Student: The target is a DUF2384 domain-containing protein from an unclassified Alcanivorax: MAKRTEYTRAQAIALISRQAARILGSQDNATEWLNTPNQALGMAKPIDLLGTGSGATQVRSVLSAIEHGGPV

The starting antibody Fv, numbered sequentially along each chain, is: VH: EVQLVQSGAEVKKPGESLKISCKGSGYAFSEYWIHWVRQAPGQRLEWMGSIRAANTNPAYNQKFKDRFVFSLDTSVSTAYLQISSLKAEDTAVYYCARIARLALAYWGQGTTVTVSS VL: DIQMTQSPSSVSASVGDRVTITCSASQGYLKIFNWYQQKPGKAPKLLIYHNSKLESGVPSRFSGSGSGTDFTLTISSLQPEDFATYYCQYIFLTPLTFGGGTKLEIK

Here is the predicted structure of the unmutated complex.
């Protein structure tokens, strides 16, 4: 169970980092965004939400809004 | 081809209201935020806020959260800016724009509003 | 809110000159700077996005560069059609913040 959770989190980090880098224009920006408390996520850091499916879905939803011209 | 076409120029008196339209075409209108930008004569560009059909609330620049209302009609792919209780200081060109690549890549032609007594 | 300082506020130059316009932001979070050109009576036009990426159809004499909170727009060989006002924009997502503009006049 714990090993499967870590694998799933690692997969989420890898996928969402690639998405964030594409949307935010660089890997440095993606890393910075992932590690910055975000108001759309209740001041949680995006990276800290990637341990659950619902948290990862929230983070992907925020990135999609940003891609379509919404607030970060 | 992405296009944003705005309604024509307006001449108004103080205290009146107006509603500017911005019709989008060539893209999935309801998927993207529409941004409003104001430019008073001889002044810099000023972001007013933005709105998206799929989202619950518009985002307003705090400076423009009074008297300025954004709305949409997705059935005709049109965004609206309504200004009430017009003041002379509202004299400006009002632009709609759409984000791409985290930049305002597509702009309407602008709507000139003149408020004078 | 992000404060944008753009300089110079105006510049006069001759055709063929190299022109540099600078922009500084008060904060350096998510280093995403854009540049726009605006001609009298026209809507702004995107020139440079994400610091240095050239928008499609923009001549290669335009380039963007910078680091941290300091960014530049360079026109390597000024042409008569480059007469315009230029705006930088720092996108810290909301509120979007524009520089004060640089009016470029051709001698």
């Amino acid at each position: 169970m714990a090993k499967r959770t870590e694998y799933t989190r690692a997969q989420a980090i890898a996928l969402i980092s690639r998405q964030a880098a594409r949307i935010l224009g660089s890997q440095d920006n993606a890393t910075e965004w992932l590690n910055t408390p975000n108001q759309a996520l209740g001041m949680a850091k995006p990276i800290d939400l990637l341990g659950t499916g619902s948290g990862a879905t929230q983070v992907r939803s925020v990135l999609s809004a940003i891609e379509h011209g919404g607030p970060v | 081809e992405v296009q944003l076409v705005q309604s024509g120029a307006e001449v108004k008196k103080p205290g009146e209201s107006l509603k500017i339209s911005c019709k989008g075409s060539g893209y999935a209108f309801s998927e993207y935020w529409i941004h409003w930008v104001r430019q008073a004569p001889g002044q810099r560009l000023e972001w007013m806020g933005s709105i998206r059909a799929a989202n619950t609330n518009p985002a307003y620049n705090q400076k423009f959260k009074d008297r300025f209302v954004f709305s949409l009609d997705t059935s005709v792919s049109t965004a609206y800016l309504q200004i009430s209780s017009l003041k002379a200081e509202d004299t400006a060109v009002y632009y709609c724009a759409r984000i791409a690549r985290l930049a305002l890549a597509y702009w309407g032609q602008g709507t000139t509003v003149t408020v004078s007594s | 809110d992000i404060q944008m300082t753009q300089s110079p506020s105006s510049v006069s130059a001759s055709v063929g000159d190299r022109v540099t316009i600078t922009c500084s932001a008060s904060q350096g979070y998510l280093k995403i700077f854009n540049w726009y050109q605006q001609k009298p009576g026209k809507a702004p036009k995107l020139l440079i996005y994400h610091n240095s990426k050239l928008e499609s159809g923009v001549p290669s004499r335009f380039s963007g560069s910078g680091s941290g909170t300091d960014f530049t727009l360079t026109i390597s060989s000024l042409q008569p059609e480059d007469f315009a006002t230029y705006y930088c924009q720092y996108i810290f997502l909301t509120p979007l913040t524009f520089g004060g503009g640089t009016k470029l006049e051709i001698k």

Tutor: Every structure and effect here comes from comparing computed models, not from measurement.

Student: Would a variant with VH W33Q, VH I99Y and VL L30R be preferred over the starting sequence?

Tutor: No, it is predicted to bind far worse. Originally, VH Trp33 lies against target His68 through Pro71, VH Ile99 meets Gly69, and VL Leu30 rests on target Asn29, Glu32 and Trp33. The variant has no reliable placement, so the start remains the parent sequence.

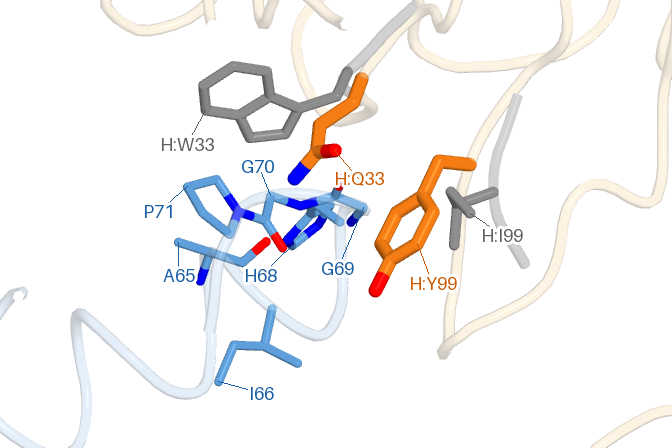
VH W33Q and I99Y overlaid on the earlier pose near target His68 to Pro71, with old side chains gray, new ones orange and target residues blue. Here and below, any dashes link polar atoms that lie close in one sampled model; a bond that most other predictions lack is treated as absent in the text.

Student: How does VL L93I affect affinity?

Tutor: It has no discernible predicted effect. Leucine touches target Pro71 and Val72, while isoleucine keeps only Val72, apparently at little cost. The parent sequence stays.

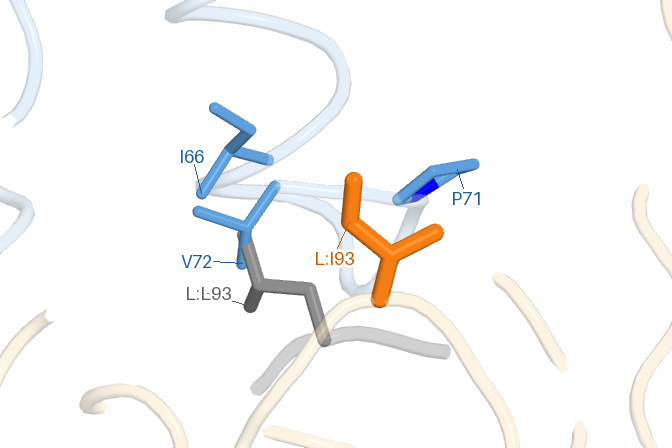
VL L93I beside target Pro71 and Val72.

Student: What follows from VH L102K with VL G28F and Y29W?

Tutor: Decline, as modelled, so none is kept. VH Leu102 nestles against target Leu24 and Ile66; lysine trades that hydrophobic contact for a hydrogen bond to the Ile23 backbone. VL Phe28 finds no steady partner, VL Trp29 swaps target Glu32 for Trp33, and VL Leu30 loses its backbone hydrogen bond to Glu32.

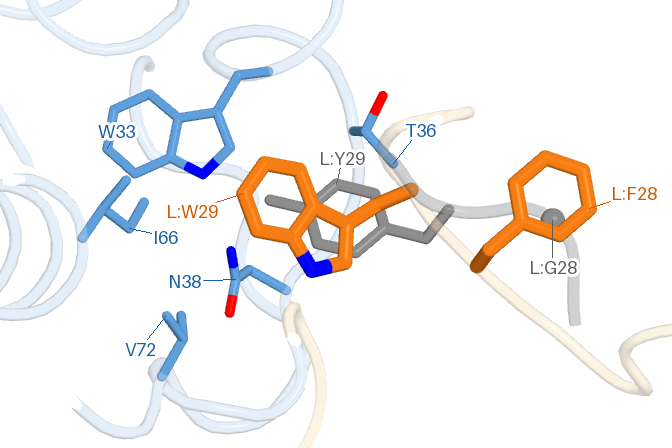
VL Y29W and G28F near target Trp33 and Thr36, with the old binder overlaid on the new pose.

Student: Do VH Y32D, I99L and L102M weaken binding?

Tutor: Yes, severely in the prediction, and they are dropped. The original residues cover target His68, Gly69 and the Leu24/Ile66 patch, respectively. The variant cannot be placed with confidence, and no single replacement can be blamed.

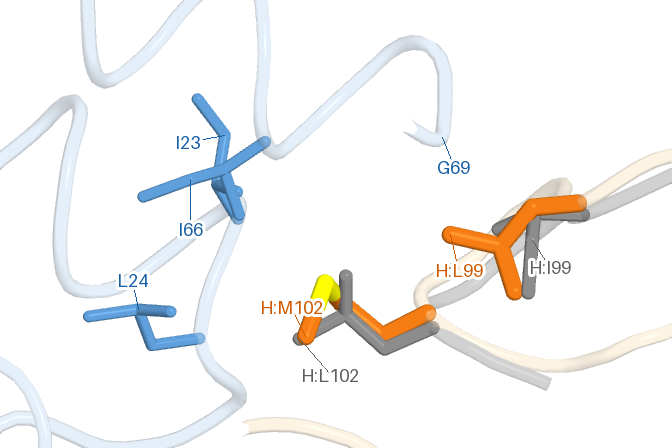
VH L102M and I99L near target Leu24, Ile66 and Gly69.

Student: Does VH W33Y strengthen the hold on the target?

Tutor: Yes, predicted binding is stronger, and this becomes the parent sequence. Tyrosine preserves the backbone-to-backbone hydrogen bond with target His68 and still lies on Gly69 and Gly70, though packing against His68 and Pro71 fades. The smaller ring may fit this glycine loop more comfortably, but the contacts alone do not explain the gain.

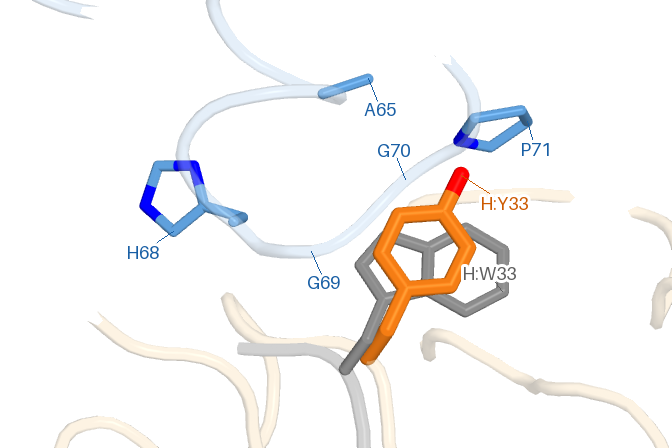
VH W33Y beside target His68 to Pro71.

Student: Would VH Y33L with VL Y29W and L93Y be preferred?

Tutor: No, the parent sequence is expected to bind far better and stays. The pose shifts, and VH Leu33 retains target Gly69 but loses Gly70 and the His68 hydrogen bond. New hydrogen bonds from VL Trp29 to target Glu32 and Thr36 evidently do not compensate, and VL Tyr93 remains marginal.

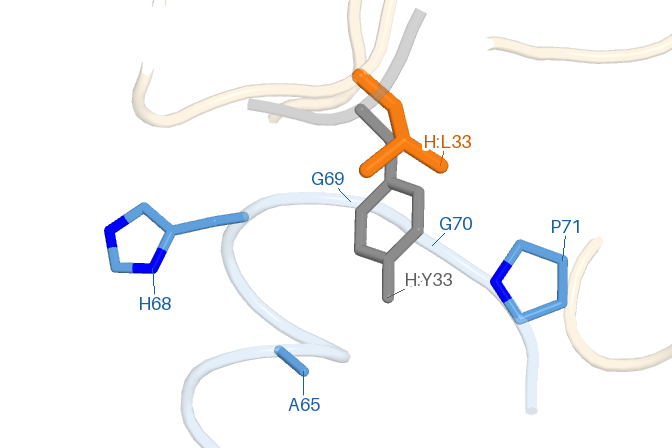
VH Y33L beside target His68 to Pro71.

Student: What do VH Y33S, VH H35Y and VL L93V do to affinity?

Tutor: Nothing discernible in the model, so they are not adopted. VH Ser33 keeps the His68 backbone bond, VH Tyr35 bonds to the target Gly69 backbone as histidine does, and VL Val93 only grazes Pro71. A ring at VH 33 is thus dispensable in this combination, perhaps because both hydrogen bonds survive.

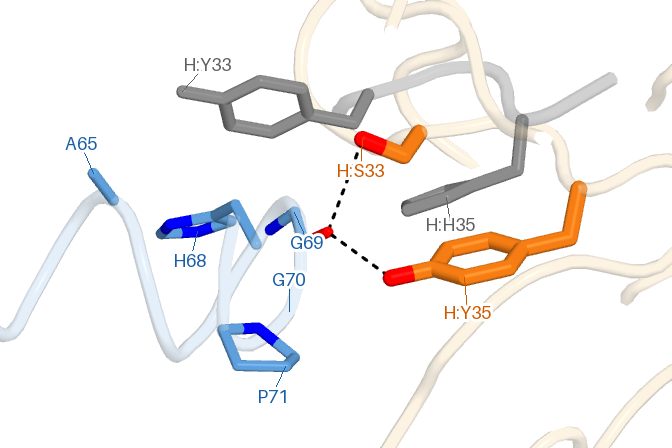
VH Y33S and H35Y near target His68, Gly69 and Gly70.

Student: Can you sum up VL F92Y, L93N and T94Q?

Tutor: Improvement, as predicted, and all enter the parent sequence. Tyr92 rests on target Val72, where phenylalanine has no steady contact, and Gln94 lies against Pro71, which threonine only brushes. Asn93 stays peripheral, while VH Leu102 adds target Ile23. Better coverage of the target's C-terminal tail is a plausible reason, with the credit shared.

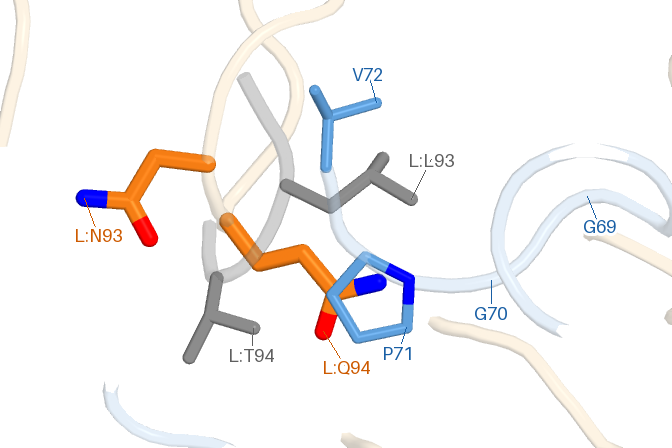
VL L93N and T94Q near target Pro71 and Val72.

Student: Do VH L102T, VL Y29W and VL N93V weaken binding?

Tutor: Yes, predicted binding falls sharply, and we keep the parent sequence. There, VH Leu102 covers target Ile23, Leu24 and Ile66, and VL Tyr29 covers Glu32 and Thr36. Both are altered at once, and no dependable pose emerges to separate their effects.

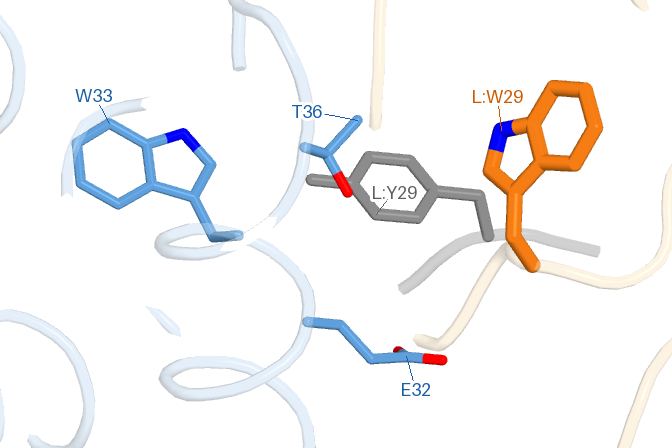
VL Y29W overlaid on the earlier pose near target Glu32, Trp33 and Thr36.

Student: Does VH A53V with VL Y29R and I91N tighten the hold?

Tutor: Yes, in the prediction, and this is the new parent sequence. VL Arg29 keeps tyrosine's packing on target Glu32 and Thr36, adding a salt bridge to the former and a hydrogen bond to the latter. VH Val53 has no steady contact and VL Asn91 only skims Val72, so arginine's charge is the likeliest contributor, though it is not isolated. Nearby, VL Leu30 gains packing on target Leu24 and Glu32 but loses its backbone bond.

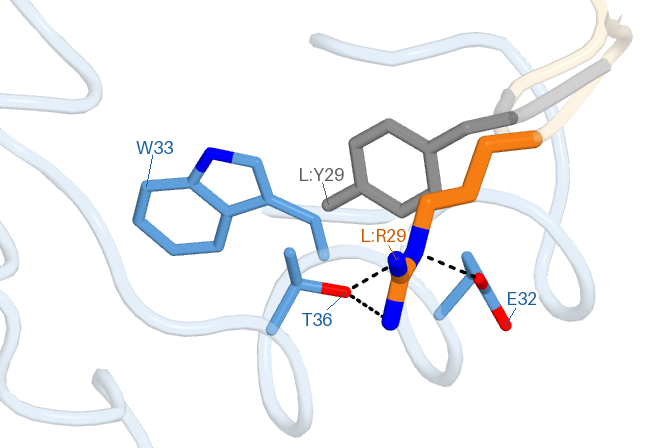
VL Y29R beside target Glu32, Trp33 and Thr36.

Student: Would VH E31D be preferred over the parent sequence?

Tutor: No, neither is predicted to bind better, so glutamate stays. Both acids merely brush target His68, and shortening the side chain disturbs little.

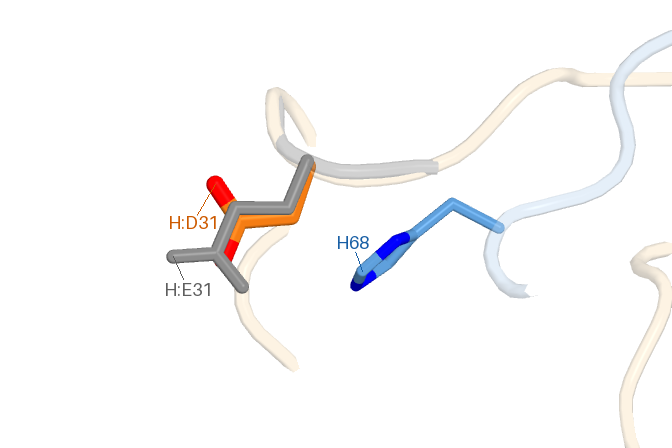
VH E31D near target His68.

Student: How does affinity respond to VH I34M, VH R52N and VL F33L?

Tutor: Predicted affinity decreases, and they are set aside. VH Arg52's faint touch on target Ala65 disappears, while the other positions have no steady contact before or after. That hardly explains the decline; altered support for the binding loops is one possibility.

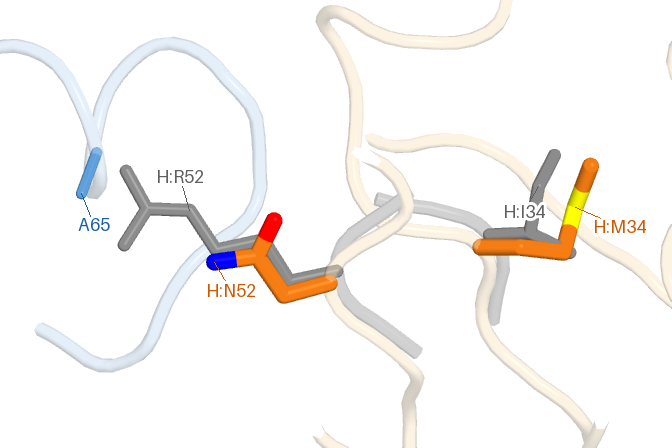
VH R52N and I34M, with target Ala65.

Student: And VH L102I?

Tutor: Decline, and a large one in the prediction, so leucine stays. Leucine sits against target Leu24 and Ile66, whereas the isoleucine variant has no trustworthy pose. Since this replacement is made alone, it shows that matching size and hydrophobicity is not enough here.

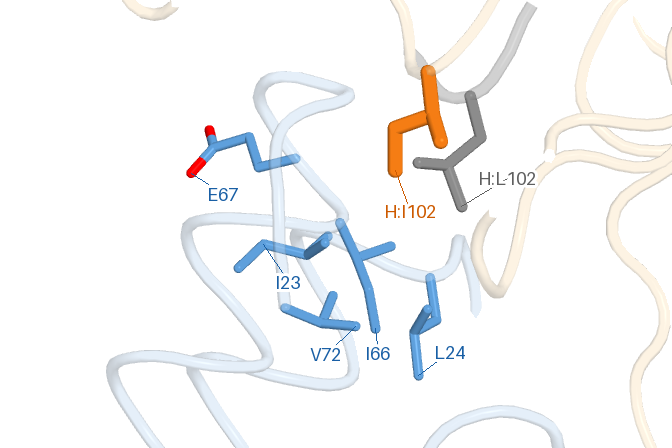
VH L102I near target Ile23, Leu24 and Ile66.

Student: Do VH E31D, L102T and L104F weaken binding?

Tutor: Yes, as modelled, and none is retained. The pose shifts, with Thr102 meeting target Ile23 and Glu67 instead of Leu24 and Ile66. VH Tyr33 loses its His68 backbone bond, and VH His35 switches its bond from Gly69 to His68. Asp31 stays marginal and Phe104 has no steady contact, so the slipped grip on the loop may be the cost.

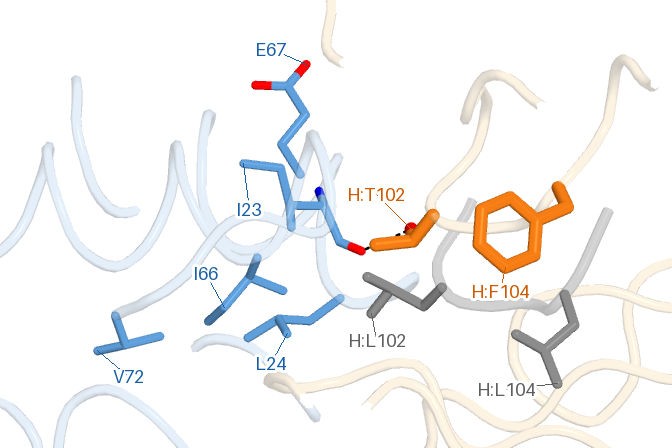
VH L102T and L104F near target Ile23, Leu24, Ile66 and Glu67.

Student: Does VH A28T strengthen the hold?

Tutor: No, predicted binding stays roughly where it is, and the parent sequence is unchanged. Neither residue makes steady contact with the target.

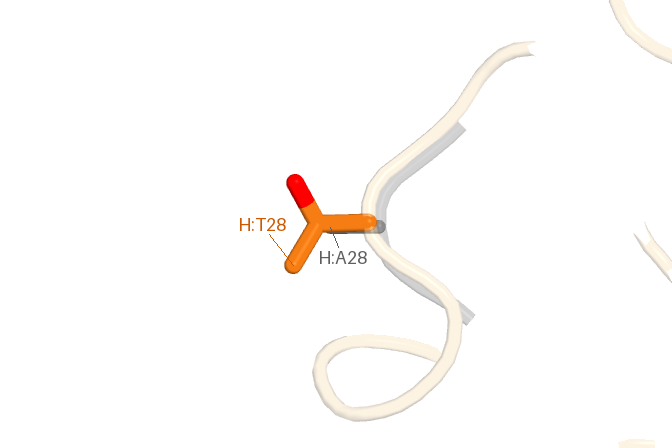
VH A28T, with no target residue close enough to draw.

Student: Would VH E31D and L102T with VL I32L be preferred?

Tutor: No, the predictions are about level, so the parent sequence stands. VH Asp31 remains marginal, and VH Thr102 only grazes target Ile23, Leu24 and Ile66. However, VL Leu32 reaches Leu24 as well as Val72, and VL Lys53 gains a hydrogen bond to the target Gly25 backbone. These may offset the thinner packing at VH 102.

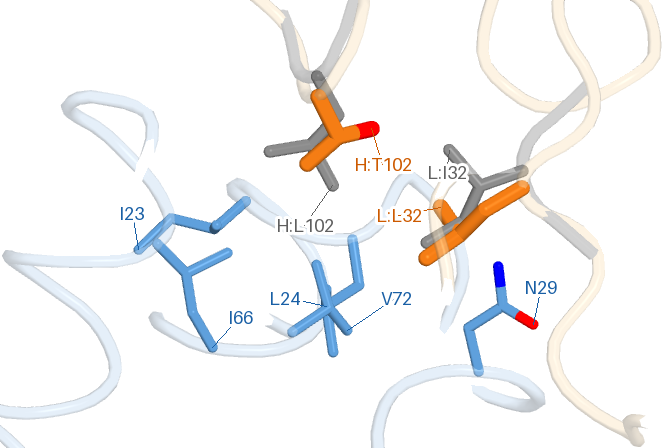
VH L102T and VL I32L near target Leu24, Ile66 and Val72.

Student: What is the effect on affinity of VH Y33A, VH I99L and VL L30D?

Tutor: Predicted affinity drops steeply, with no credible pose, and they are discarded. Alanine removes the ring lying on target Gly69 to Pro71, and VH Leu99 reshapes another Gly69 contact. Aspartate puts a negative charge where VL Leu30 meets target Leu24, Glu32 and Trp33. Any of these could contribute.

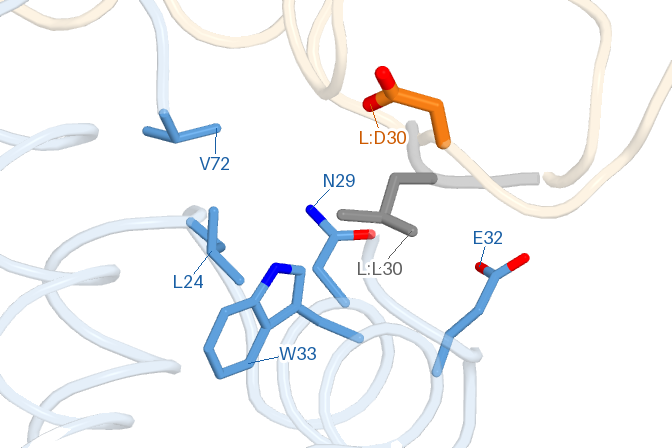
VL L30D near target Leu24, Asn29, Glu32 and Trp33.

Student: What verdict describes VH E31Q and Y33I with VL I32N?

Tutor: Decline, predicted to be large, so the parent sequence stays. VH Glu31 is peripheral, but VH Tyr33 covers the target's glycine loop and VL Ile32 meets Val72. Losing that ring and that hydrophobic contact may be too much, though the model offers no reliable pose to check.

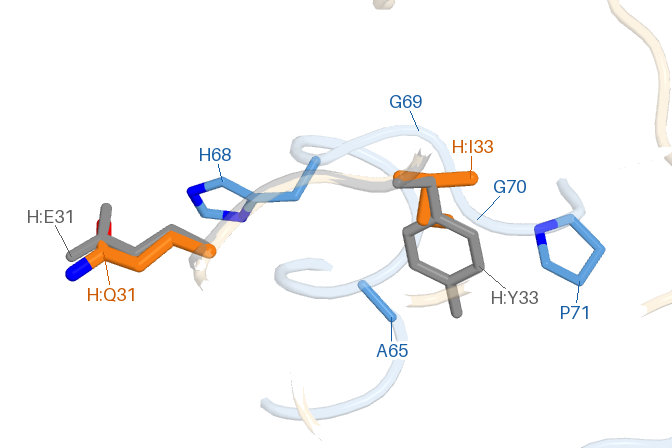
VH Y33I and E31Q overlaid on the earlier pose near target His68 to Pro71.

Student: Which design comes out best overall?

Tutor: The one from step 10, carrying VH W33Y and A53V with VL Y29R, I91N, F92Y, L93N and T94Q. It has a confidently modelled interface and is predicted to bind far better than the start: VH: EVQLVQSGAEVKKPGESLKISCKGSGYAFSEYYIHWVRQAPGQRLEWMGSIRVANTNPAYNQKFKDRFVFSLDTSVSTAYLQISSLKAEDTAVYYCARIARLALAYWGQGTTVTVSS VL: DIQMTQSPSSVSASVGDRVTITCSASQGRLKIFNWYQQKPGKAPKLLIYHNSKLESGVPSRFSGSGSGTDFTLTISSLQPEDFATYYCQYNYNQPLTFGGGTKLEIK

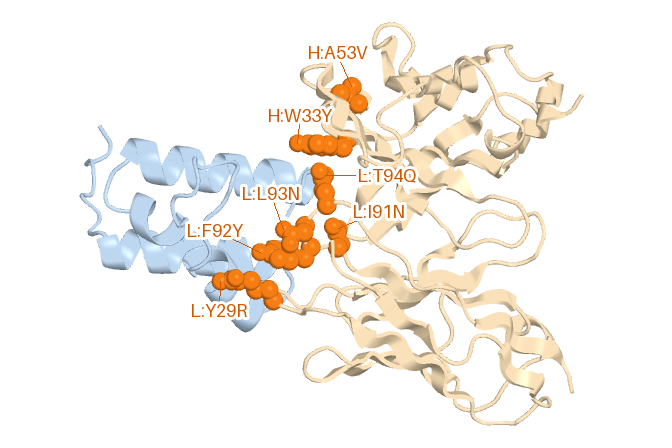
The final complex, with the target pale blue, the binder pale orange and side chains that differ from the start as orange spheres.

Student: What does this target want from a binder?

Tutor: The predictions favor hydrogen bonds to the backbone of target His68 and Gly69, supplied by VH Tyr33 and His35, with VH Tyr32 and Ile99 packed alongside. Tyrosine is preferred to tryptophan at VH 33. They favor VH Leu102 on the hydrophobic Leu24/Ile66 patch, and nonpolar VL Leu30 against target Leu24 and Trp33. Target Glu32 and Thr36 appear to suit a long, positive hydrogen-bond donor, VL Arg29, while Pro71 and Val72 are covered by VL Gln94, Tyr92 and Ile32.

The clearest thing to avoid is isoleucine at VH 102. Aliphatic residues or glutamine at VH 33, replacements of VH Ile99, charges at VL 30 and tryptophan at VL 29 also warrant caution, though they appear only in combinations that fare worse. Conservative changes at VH 28, VH 31 and VL 93 make little predicted difference.